Reshaping a nanobody loop against a lupin knottin

A lone glutamate, sitting in a loop just past a helix, was the only acidic residue in a site otherwise made largely of leucines, isoleucines and tyrosines. The site belonged to a Lupinus knottin of the scorpion toxin type, and the binder was a 126-residue nanobody. Nothing here was measured, since every structure and outcome came from computer prediction.

Target sequence: MAEAFVKKMTLFIVVTLLVWKIQPAECNALNYPLSPCSQPDCMDNCKRILRELYIIGFCANISSCICIYI

Starting nanobody: QVQLQESGGGLVQAGGSLRLSCAASGSLSSNSFTGWYRQAPGKEREFVAGIDSNGNTNYADSVKGRFTISRDNAKNTVYLQMNSLKPEDTAVYYCAVAQFDPDPRLEANEGAYQYWGQGTQVTVSS

Co-folded model of the target and the binder:
Amino acid sequence: MAEAFVKKMTLFIVVTLLVWKIQPAECNALNYPLSPCSQPDCMDNCKRILRELYIIGFCANISSCICIYI
Amino acid sequence: QVQLQESGGGLVQAGGSLRLSCAASGSLSSNSFTGWYRQAPGKEREFVAGIDSNGNTNYADSVKGRFTISRDNAKNTVYLQMNSLKPEDTAVYYCAVAQFDPDPRLEANEGAYQYWGQGTQVTVSS
């Protein structure tokens, strides 16, 4: 119970900090074609392309990876 | 699948000119970026010039004013006009394509490019 609650609070804090860093005035987006798109592959490609500018990557659909960067 | 074919390399005397061509076969996305890279023996590959889908260009400092990149959309071909060539320009020249228009900060990142040509040798004699 306590361990699961702490993990949920930790995830909430991390997500909140990520939202703070991803404000519209400070972020750019890139649509990278990737078919099929999986979360690990999208993140790996975004990191390779963006290096130190990388923030997060996620699949928009089965054939599209969205990279967010500084 | 996209395939890239470079041509126009060769031997030229210092001060001379060459025009490299990068012909693409297959389907490119409407938002694509074509870059030229070069690699001299024993050196790392370096960015030379690039052109985005809107026609905006970027050049390495070492070639600014001497090289001009252009695109012929009807032929699916990107050109690199190289003038005032120097022995230091001797290298294998590669074209590469990214299937997106990158932020200018990413144009020199080799990891951004999904397709590469096999390269064409440019040799500038003194």
């Amino acid at each position: 119970m306590a361990e699961a609650f702490v993990k949920k609070m930790t995830l909430f804090i991390v997500v909140t900090l990520l939202v703070w860093k991803i404000q519209p005035a400070e972020c750019n987006a890139l649509n990278y074609p990737l078919s099929p798109c999986s979360q690990p592959d999208c993140m790996d490609n975004c990191k390779r392309i963006l290096r130190e500018l990388y923030i997060i990557g996620f699949c928009a659909n089965i054939s599209s990876c969205i990279c967010i960067y500084i | 699948q996209v395939q890239l074919q470079e041509s126009g390399g060769g031997l030229v005397q210092a001060g001379g000119s060459l025009r490299l061509s990068c012909a693409a076969s297959g389907s490119l996305s409407s938002n694509s970026f074509t870059g030229w890279y070069r690699q001299a023996p024993g050196k790392e590959r370096e960015f030379v010039a690039g052109i985005d889908s809107n026609g905006n260009t970027n050049y390495a400092d070492s070639v600014k004013g001497r090289f001009t990149i252009s695109r012929d959309n009807a032929k699916n071909t990107v050109y690199l006009q190289m003038n005032s060539l120097k022995p230091e320009d001797t290298a294998v020249y590669y074209c590469a394509v990214a299937q997106f228009d990158p932020d200018p900060r990413l144009e020199a990142n080799e990891g951004a490019y999904q397709y590469w040509g096999q390269g064409t040798q440019v040799t500038v004699s003194s």

Numbering runs sequentially along each chain and follows no antibody scheme. Below, residues numbered up to 70 are the target's, and those from 98 to 114 belong to the nanobody's third binding loop, CDR3.

The target offered a helix carrying Arg48, Ile49 and Leu50, the adjoining loop with Arg51, Glu52 and Leu53, and strands bearing Leu30, Tyr32, Pro33 and Tyr69. Initially, Phe100 rested against Leu30 and Ile49, Leu106 against Leu50, and Gln114 against Tyr32. Arg105 lay on Leu53 and hydrogen-bonded to the backbone of Ile70. Asn109 bonded to the backbone of Ile49, and the backbone of Gly111 bonded to Arg48. Each step began from the best design so far.

What leucine in place of Gly111 produced was weaker predicted binding. The glycine had held Arg48 through its backbone, whereas the variant could not be placed on the target with confidence. Leucine may have fitted poorly so near the helix, but no contacts were available to confirm that. The starting design stayed.

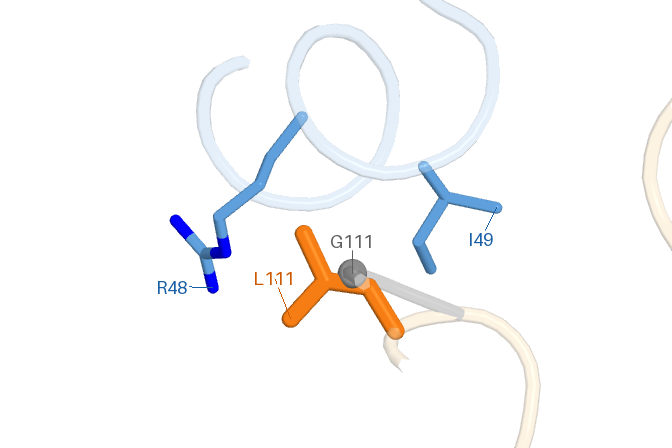
Leucine in place of Gly111 near Arg48 and Ile49, with the old residue in gray, the new in orange and the target in blue. Each close-up shows one of several predicted models, with close polar atoms joined by dashes; some don't hold up in repeat predictions, and the text doesn't count them.

With arginine in place of Asn109 and valine in place of Ala112, the nanobody was predicted to perform better than the starting design. Arg109 kept the bond to the Ile49 backbone, added one to the Leu50 backbone and formed a salt bridge with Glu52. It also leaned on Arg51, despite their like charges, while Arg105 lost touch with Leu53. Val112, like the alanine, only grazed the target. Arginine suits the end of a helix, where backbone carbonyls often lack partners, so it was the likelier contributor, although this step did not separate the two. Both substitutions were carried forward.

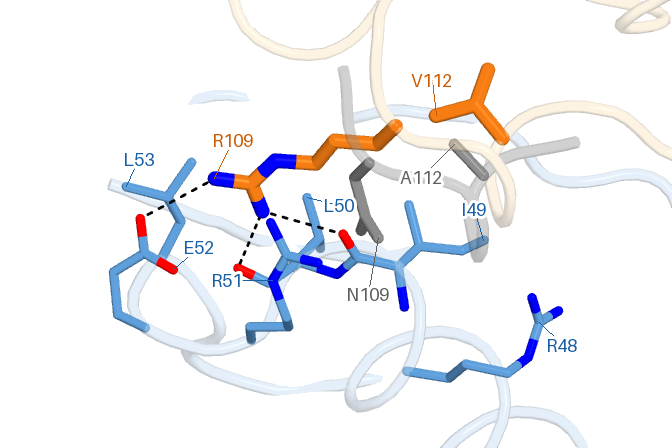
Arginine in place of Asn109 and valine in place of Ala112, beside the target stretch from Arg48 to Leu53.

Given leucine in place of Phe100, methionine in place of Arg105 and phenylalanine in place of Arg109, predicted affinity sank far below that of the best design so far. No reliable complex emerged. Neither new side chain at 105 or 109 could donate hydrogen bonds as arginine does, and Phe100 had by then been covering Leu30 and Tyr32, so the blame could not be divided.

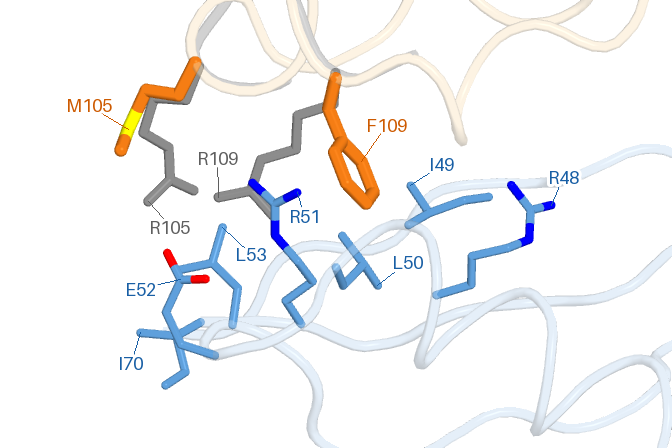
Phenylalanine in place of Arg109 and methionine in place of Arg105, overlaid on the earlier pose near Ile49, Glu52 and Ile70.

Modelled binding with leucine in place of Phe100, proline in place of Asp103 and tyrosine in place of Arg109 trailed that of the best design so far. Tyr109 lay against Leu53 without the backbone bonds or the salt bridge. Leu100 sat on Asn31 and Pro33, away from Leu30 and Tyr32, and Pro103, much like the aspartate, only brushed the target. Leu106 and Val112 gained contact with Leu30, which apparently did not make up for the losses.

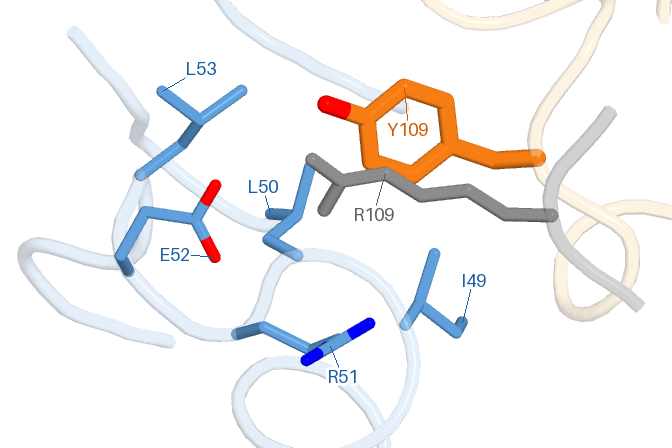
Tyrosine in place of Arg109, with Ile49, Leu50, Glu52 and Leu53.

Asparagine in place of Gln99, glutamate in place of Asp101 and proline in place of Asp103 together produced tighter predicted binding. Pro103 now settled onto Leu30, where the aspartate had merely skimmed Tyr69. Leu106 also reached Leu30, and Arg109 traded its packing on Arg51 for Leu53. Asn99 gave up the glutamine's contact with Pro33, and position 101 made no lasting contact either way. Proline's nonpolar ring is a natural partner for leucine and may also have stiffened the loop, but the gain belonged to the set. All three were kept.

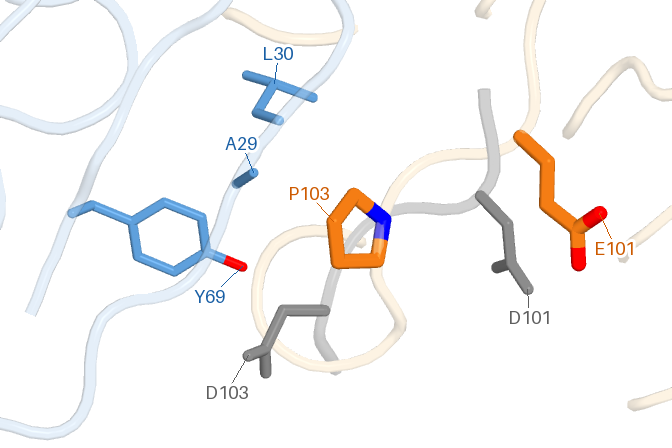
Proline in place of Asp103 and glutamate in place of Asp101, with Ala29, Leu30 and Tyr69.

The variant with glutamine in place of Arg105 and alanine in place of Leu106 performed far worse in the prediction than the best design so far. Its position on the target was uncertain. Leu106 had spanned Leu30, Leu50 and Tyr69, a reach that alanine lacks, and Arg105 had bonded to Ile70, the target's terminal residue. Either loss could have mattered.

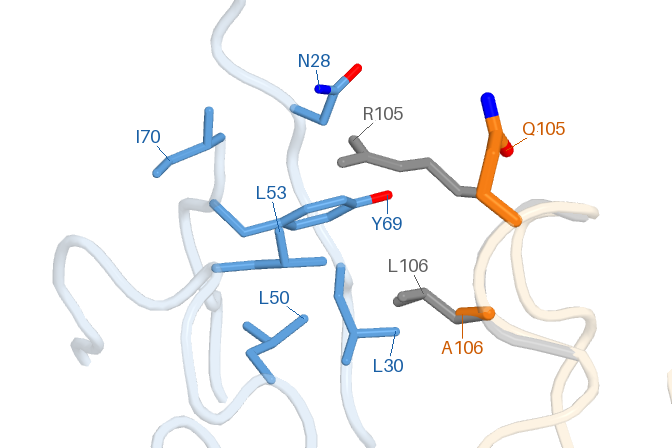
Glutamine in place of Arg105 and alanine in place of Leu106, superimposed on the earlier pose near Leu30, Leu50, Tyr69 and Ile70.

With leucine alone in place of Arg109, computed affinity fell far below that of the best design so far. Leucine only grazed Ile49 and Leu50, losing the backbone bonds, the salt bridge to Glu52 and the packing on Leu53. This isolated the arginine's importance and suggested that its polar tip was worth more than any repulsion from Arg51 cost.

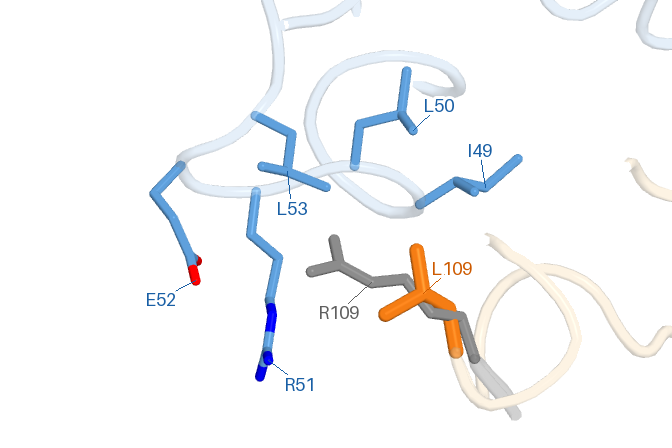
Leucine in place of Arg109, facing Ile49, Leu50, Glu52 and Leu53.

Predicted binding with threonine in place of Gly111 and isoleucine in place of Val112 resembled that of the best design so far. Thr111 preserved the bond to Arg48, packed against Ile49 and bonded to its backbone, while Ile112 reached Leu30. However, Arg109 lost its own bond to Ile49 and Phe100 left Leu30, so the newcomers seemed to take over contacts from their neighbours. Position 111 could evidently accept a small polar side chain, but the pair was not adopted.

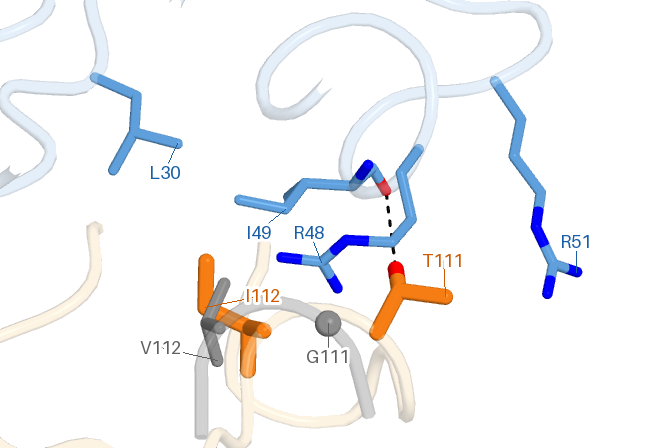
Threonine in place of Gly111 and isoleucine in place of Val112, with Leu30, Arg48 and Ile49.

What arginine in place of Phe100, lysine in place of Leu106 and alanine in place of Val112 produced was much weaker predicted binding. There was no dependable pose. Phe100 had covered Leu30, Tyr32 and Pro33, so both it and Leu106 had faced largely nonpolar surface, where charges are costly to bury. That seemed a likelier cause than trimming Val112, which had hardly met Ile49.

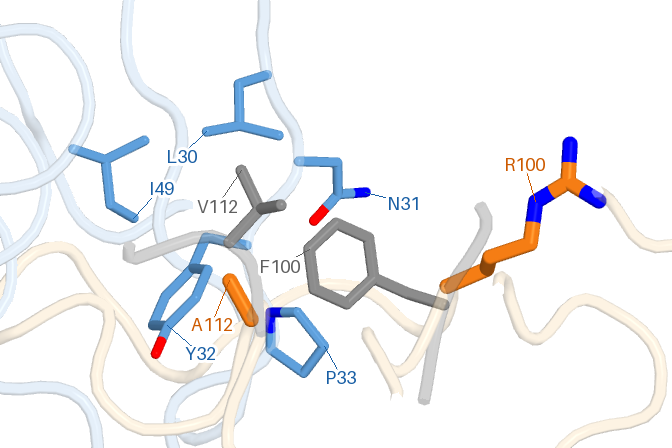
Arginine in place of Phe100 and alanine in place of Val112, laid over the earlier pose near Leu30, Tyr32, Pro33 and Ile49.

With tryptophan in place of Phe100, the nanobody was predicted to perform on par with the best design so far. The larger ring kept Leu30, Tyr32 and Pro33 and extended to Ile49, but Leu106 lost its contact with Leu30. There appeared to be room for a bigger aromatic group without any net benefit, and phenylalanine stayed.

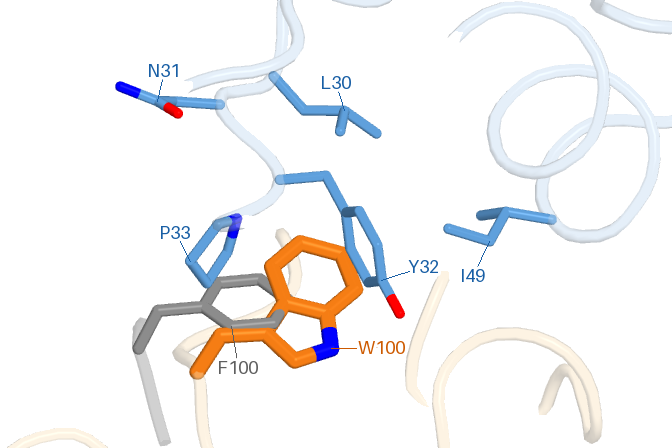
Tryptophan in place of Phe100, against Leu30, Tyr32, Pro33 and Ile49.

With tyrosine in place of Arg109, this time on its own, expected affinity dropped far below that of the best design so far. The ring retained only the packing on Leu53. Its hydroxyl replaced none of the bonds to the helix, and it had no positive charge to offer Glu52, which reinforced the lesson from leucine.

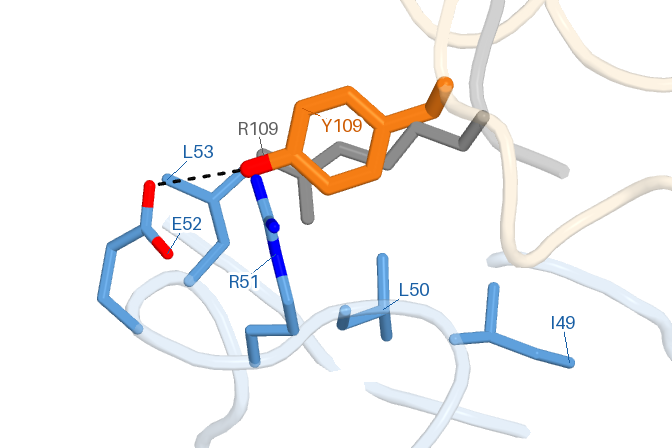
Tyrosine in place of Arg109, alongside Ile49, Leu50, Glu52 and Leu53.

Modelled binding with methionine in place of Phe100, histidine in place of Arg105 and phenylalanine in place of Leu106 lagged far behind that of the best design so far. The variant found no convincing placement. Positions 100 and 106 were still hydrophobic, so shape may have mattered there, or the shorter histidine may have failed to reach Ile70.

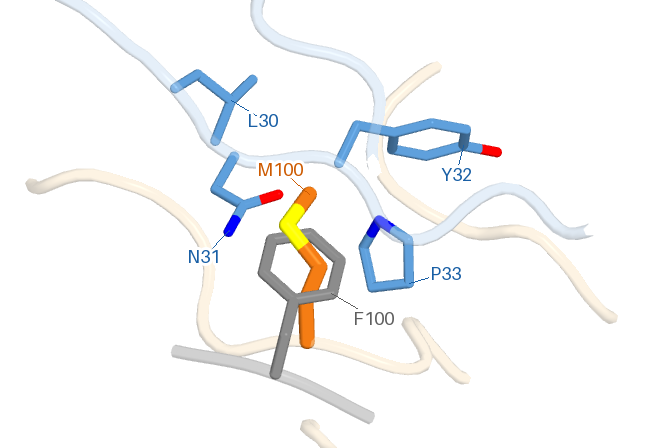
Methionine in place of Phe100, with Leu30, Asn31, Tyr32 and Pro33.

Leucine in place of Phe100, arginine in place of Gly111 and aspartate in place of Gln114 produced far weaker predicted binding. The complex was too uncertain to interpret. Gln114 had only skirted Tyr32 and Pro33, so suspicion fell more on losing the aromatic ring and on putting a long, positive side chain where glycine had met Arg48.

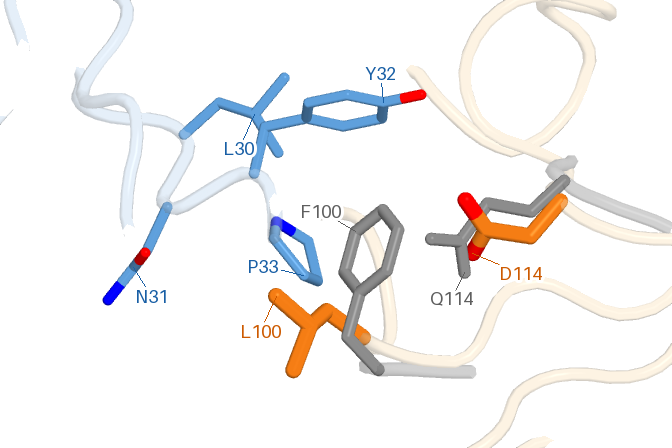
Leucine in place of Phe100 and aspartate in place of Gln114, set on the earlier pose near Leu30, Tyr32 and Pro33.

Against the target, the variant with arginine in place of Pro103 and glutamate in place of Gln114 was computed to perform far worse than the best design so far. No trustworthy pose resulted. A flexible, charged residue was plausibly a poor substitute for proline against Leu30, although the new acid at 114 could also have contributed.

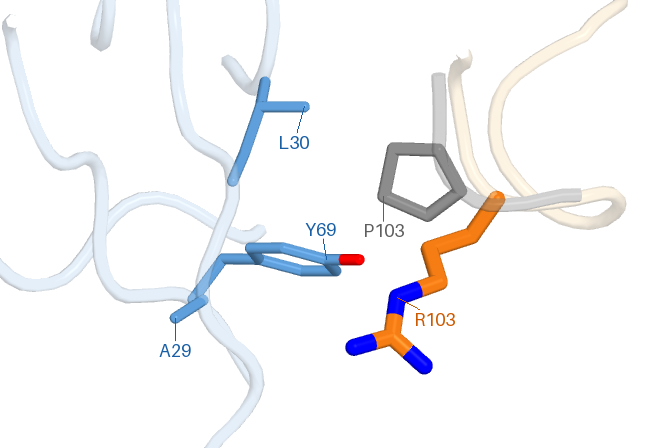
Arginine in place of Pro103, near Ala29, Leu30 and Tyr69.

With aspartate back in place of Pro103, predicted affinity sank far below that of the best design so far. The aspartate hydrogen-bonded to Tyr69, but both it and Leu106 were out of contact with Leu30. This reversal isolated the proline's value, and implied that covering Leu30, or holding the loop in shape to do so, counted for more than the new hydrogen bond.

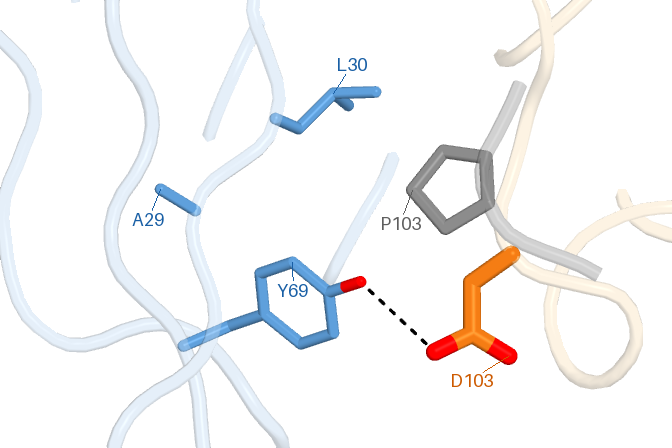
Aspartate in place of Pro103, with Ala29, Leu30 and Tyr69.

Computed binding with tyrosine in place of Leu106, glutamate in place of Arg109 and isoleucine in place of Gly111 fell well short of the best design so far. The drop was large and the placement unreliable. Glutamate would be expected to repel Glu52 and could not donate bonds to the helix backbone, while the other two substitutions added bulk at existing contacts.

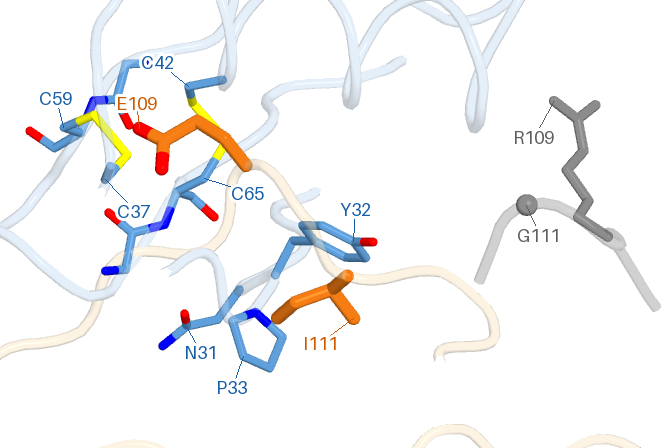
Glutamate in place of Arg109 and isoleucine in place of Gly111, overlaid on the earlier pose, with target residues including Asn31, Tyr32, Pro33 and Phe58.

What valine in place of Phe100 and glutamate in place of Gly111 produced was much weaker modelled binding. Glu111 formed a salt bridge with Arg51 and packed against Arg48 and Ile49, but the backbone bond to Arg48 disappeared. Val100 touched Asn31 and Pro33, missing Leu30 and Tyr32. Pro103 also came off Leu30, and Arg109 off Leu53. The new charge pair apparently could not offset this wider loosening.

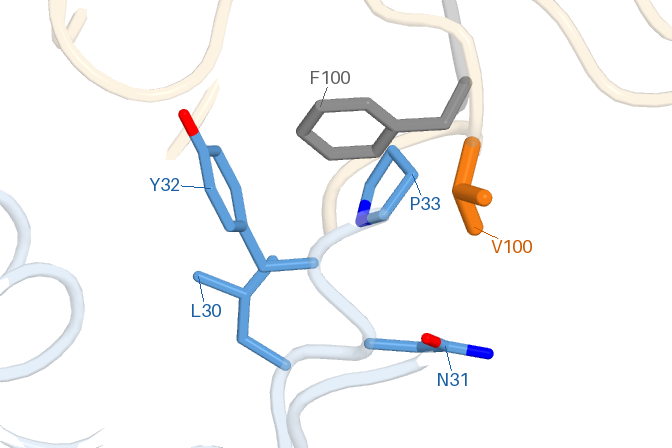
Valine in place of Phe100, with Leu30, Asn31, Tyr32 and Pro33.

With threonine in place of Ala98, tyrosine in place of Phe100 and aspartate in place of Pro103, the nanobody was predicted to perform far worse than the best design so far. It had no well-defined pose. Ala98 had made no regular target contact, and removing the proline had already been very costly alone, so this step said little about tyrosine at 100.

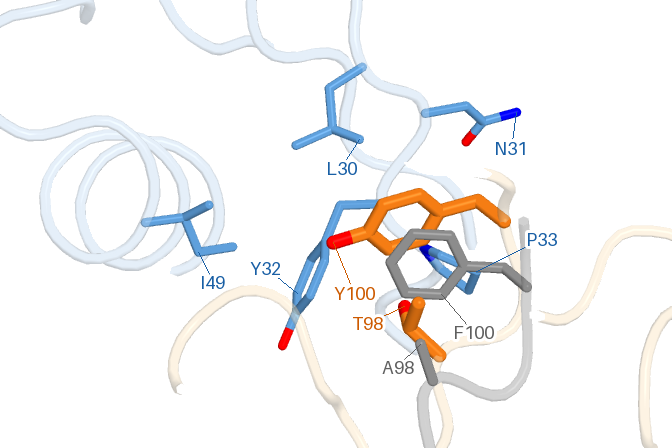
Tyrosine in place of Phe100 and threonine in place of Ala98, near Leu30, Tyr32, Pro33 and Ile49.

With valine in place of Pro102, predicted affinity rose above that of the best design so far. Neither residue made steady contact with the target, so the contacts did not explain the gain. A change in the loop's conformation was one possibility. The valine was kept.

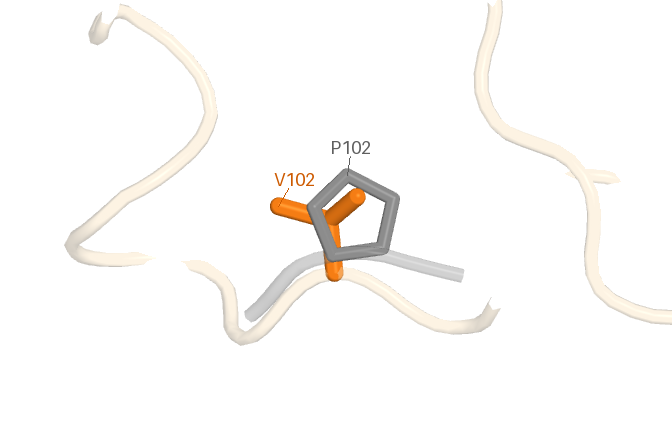
Valine in place of Pro102, with no target residue near enough to be shown.

That made the Val102 variant the best design overall, also carrying Asn99, Glu101, Pro103, Arg109 and Val112. It was predicted to bind far better than the starting nanobody, with moderate confidence in the modelled interface.

Final sequence: QVQLQESGGGLVQAGGSLRLSCAASGSLSSNSFTGWYRQAPGKEREFVAGIDSNGNTNYADSVKGRFTISRDNAKNTVYLQMNSLKPEDTAVYYCAVANFEVPPRLEAREGVYQYWGQGTQVTVSS

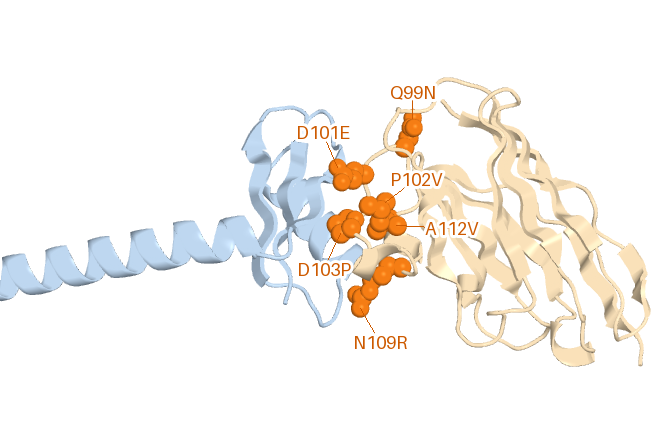
The final complex, with the target in pale blue, the nanobody in pale orange and the side chains changed from the start as orange spheres.

Taken together, the predictions favored arginine at 109, bonding to the backbone of Ile49 and Leu50 and pairing with Glu52, and proline at 103, resting on Leu30. These had the firmest support, because replacing either alone was very costly. They also favored a large aromatic side chain at 100 over Tyr32 and Pro33, with phenylalanine and tryptophan about equal. Leucine at 106 joined Leu30, Leu50 and Tyr69, and arginine at 105 held Tyr69 and the Ile70 backbone, though neither was ever changed alone. Position 111 did best with glycine or threonine, preserving the backbone bond to Arg48, and valine was preferred to proline at 102 for no visible reason.

The predictions disfavored leucine or tyrosine at 109, aspartate at 103 and leucine at 111. With less certainty, since these came in combinations, they argued against nonaromatic residues at 100, charges facing the Leu30 patch and other bulky side chains at 111.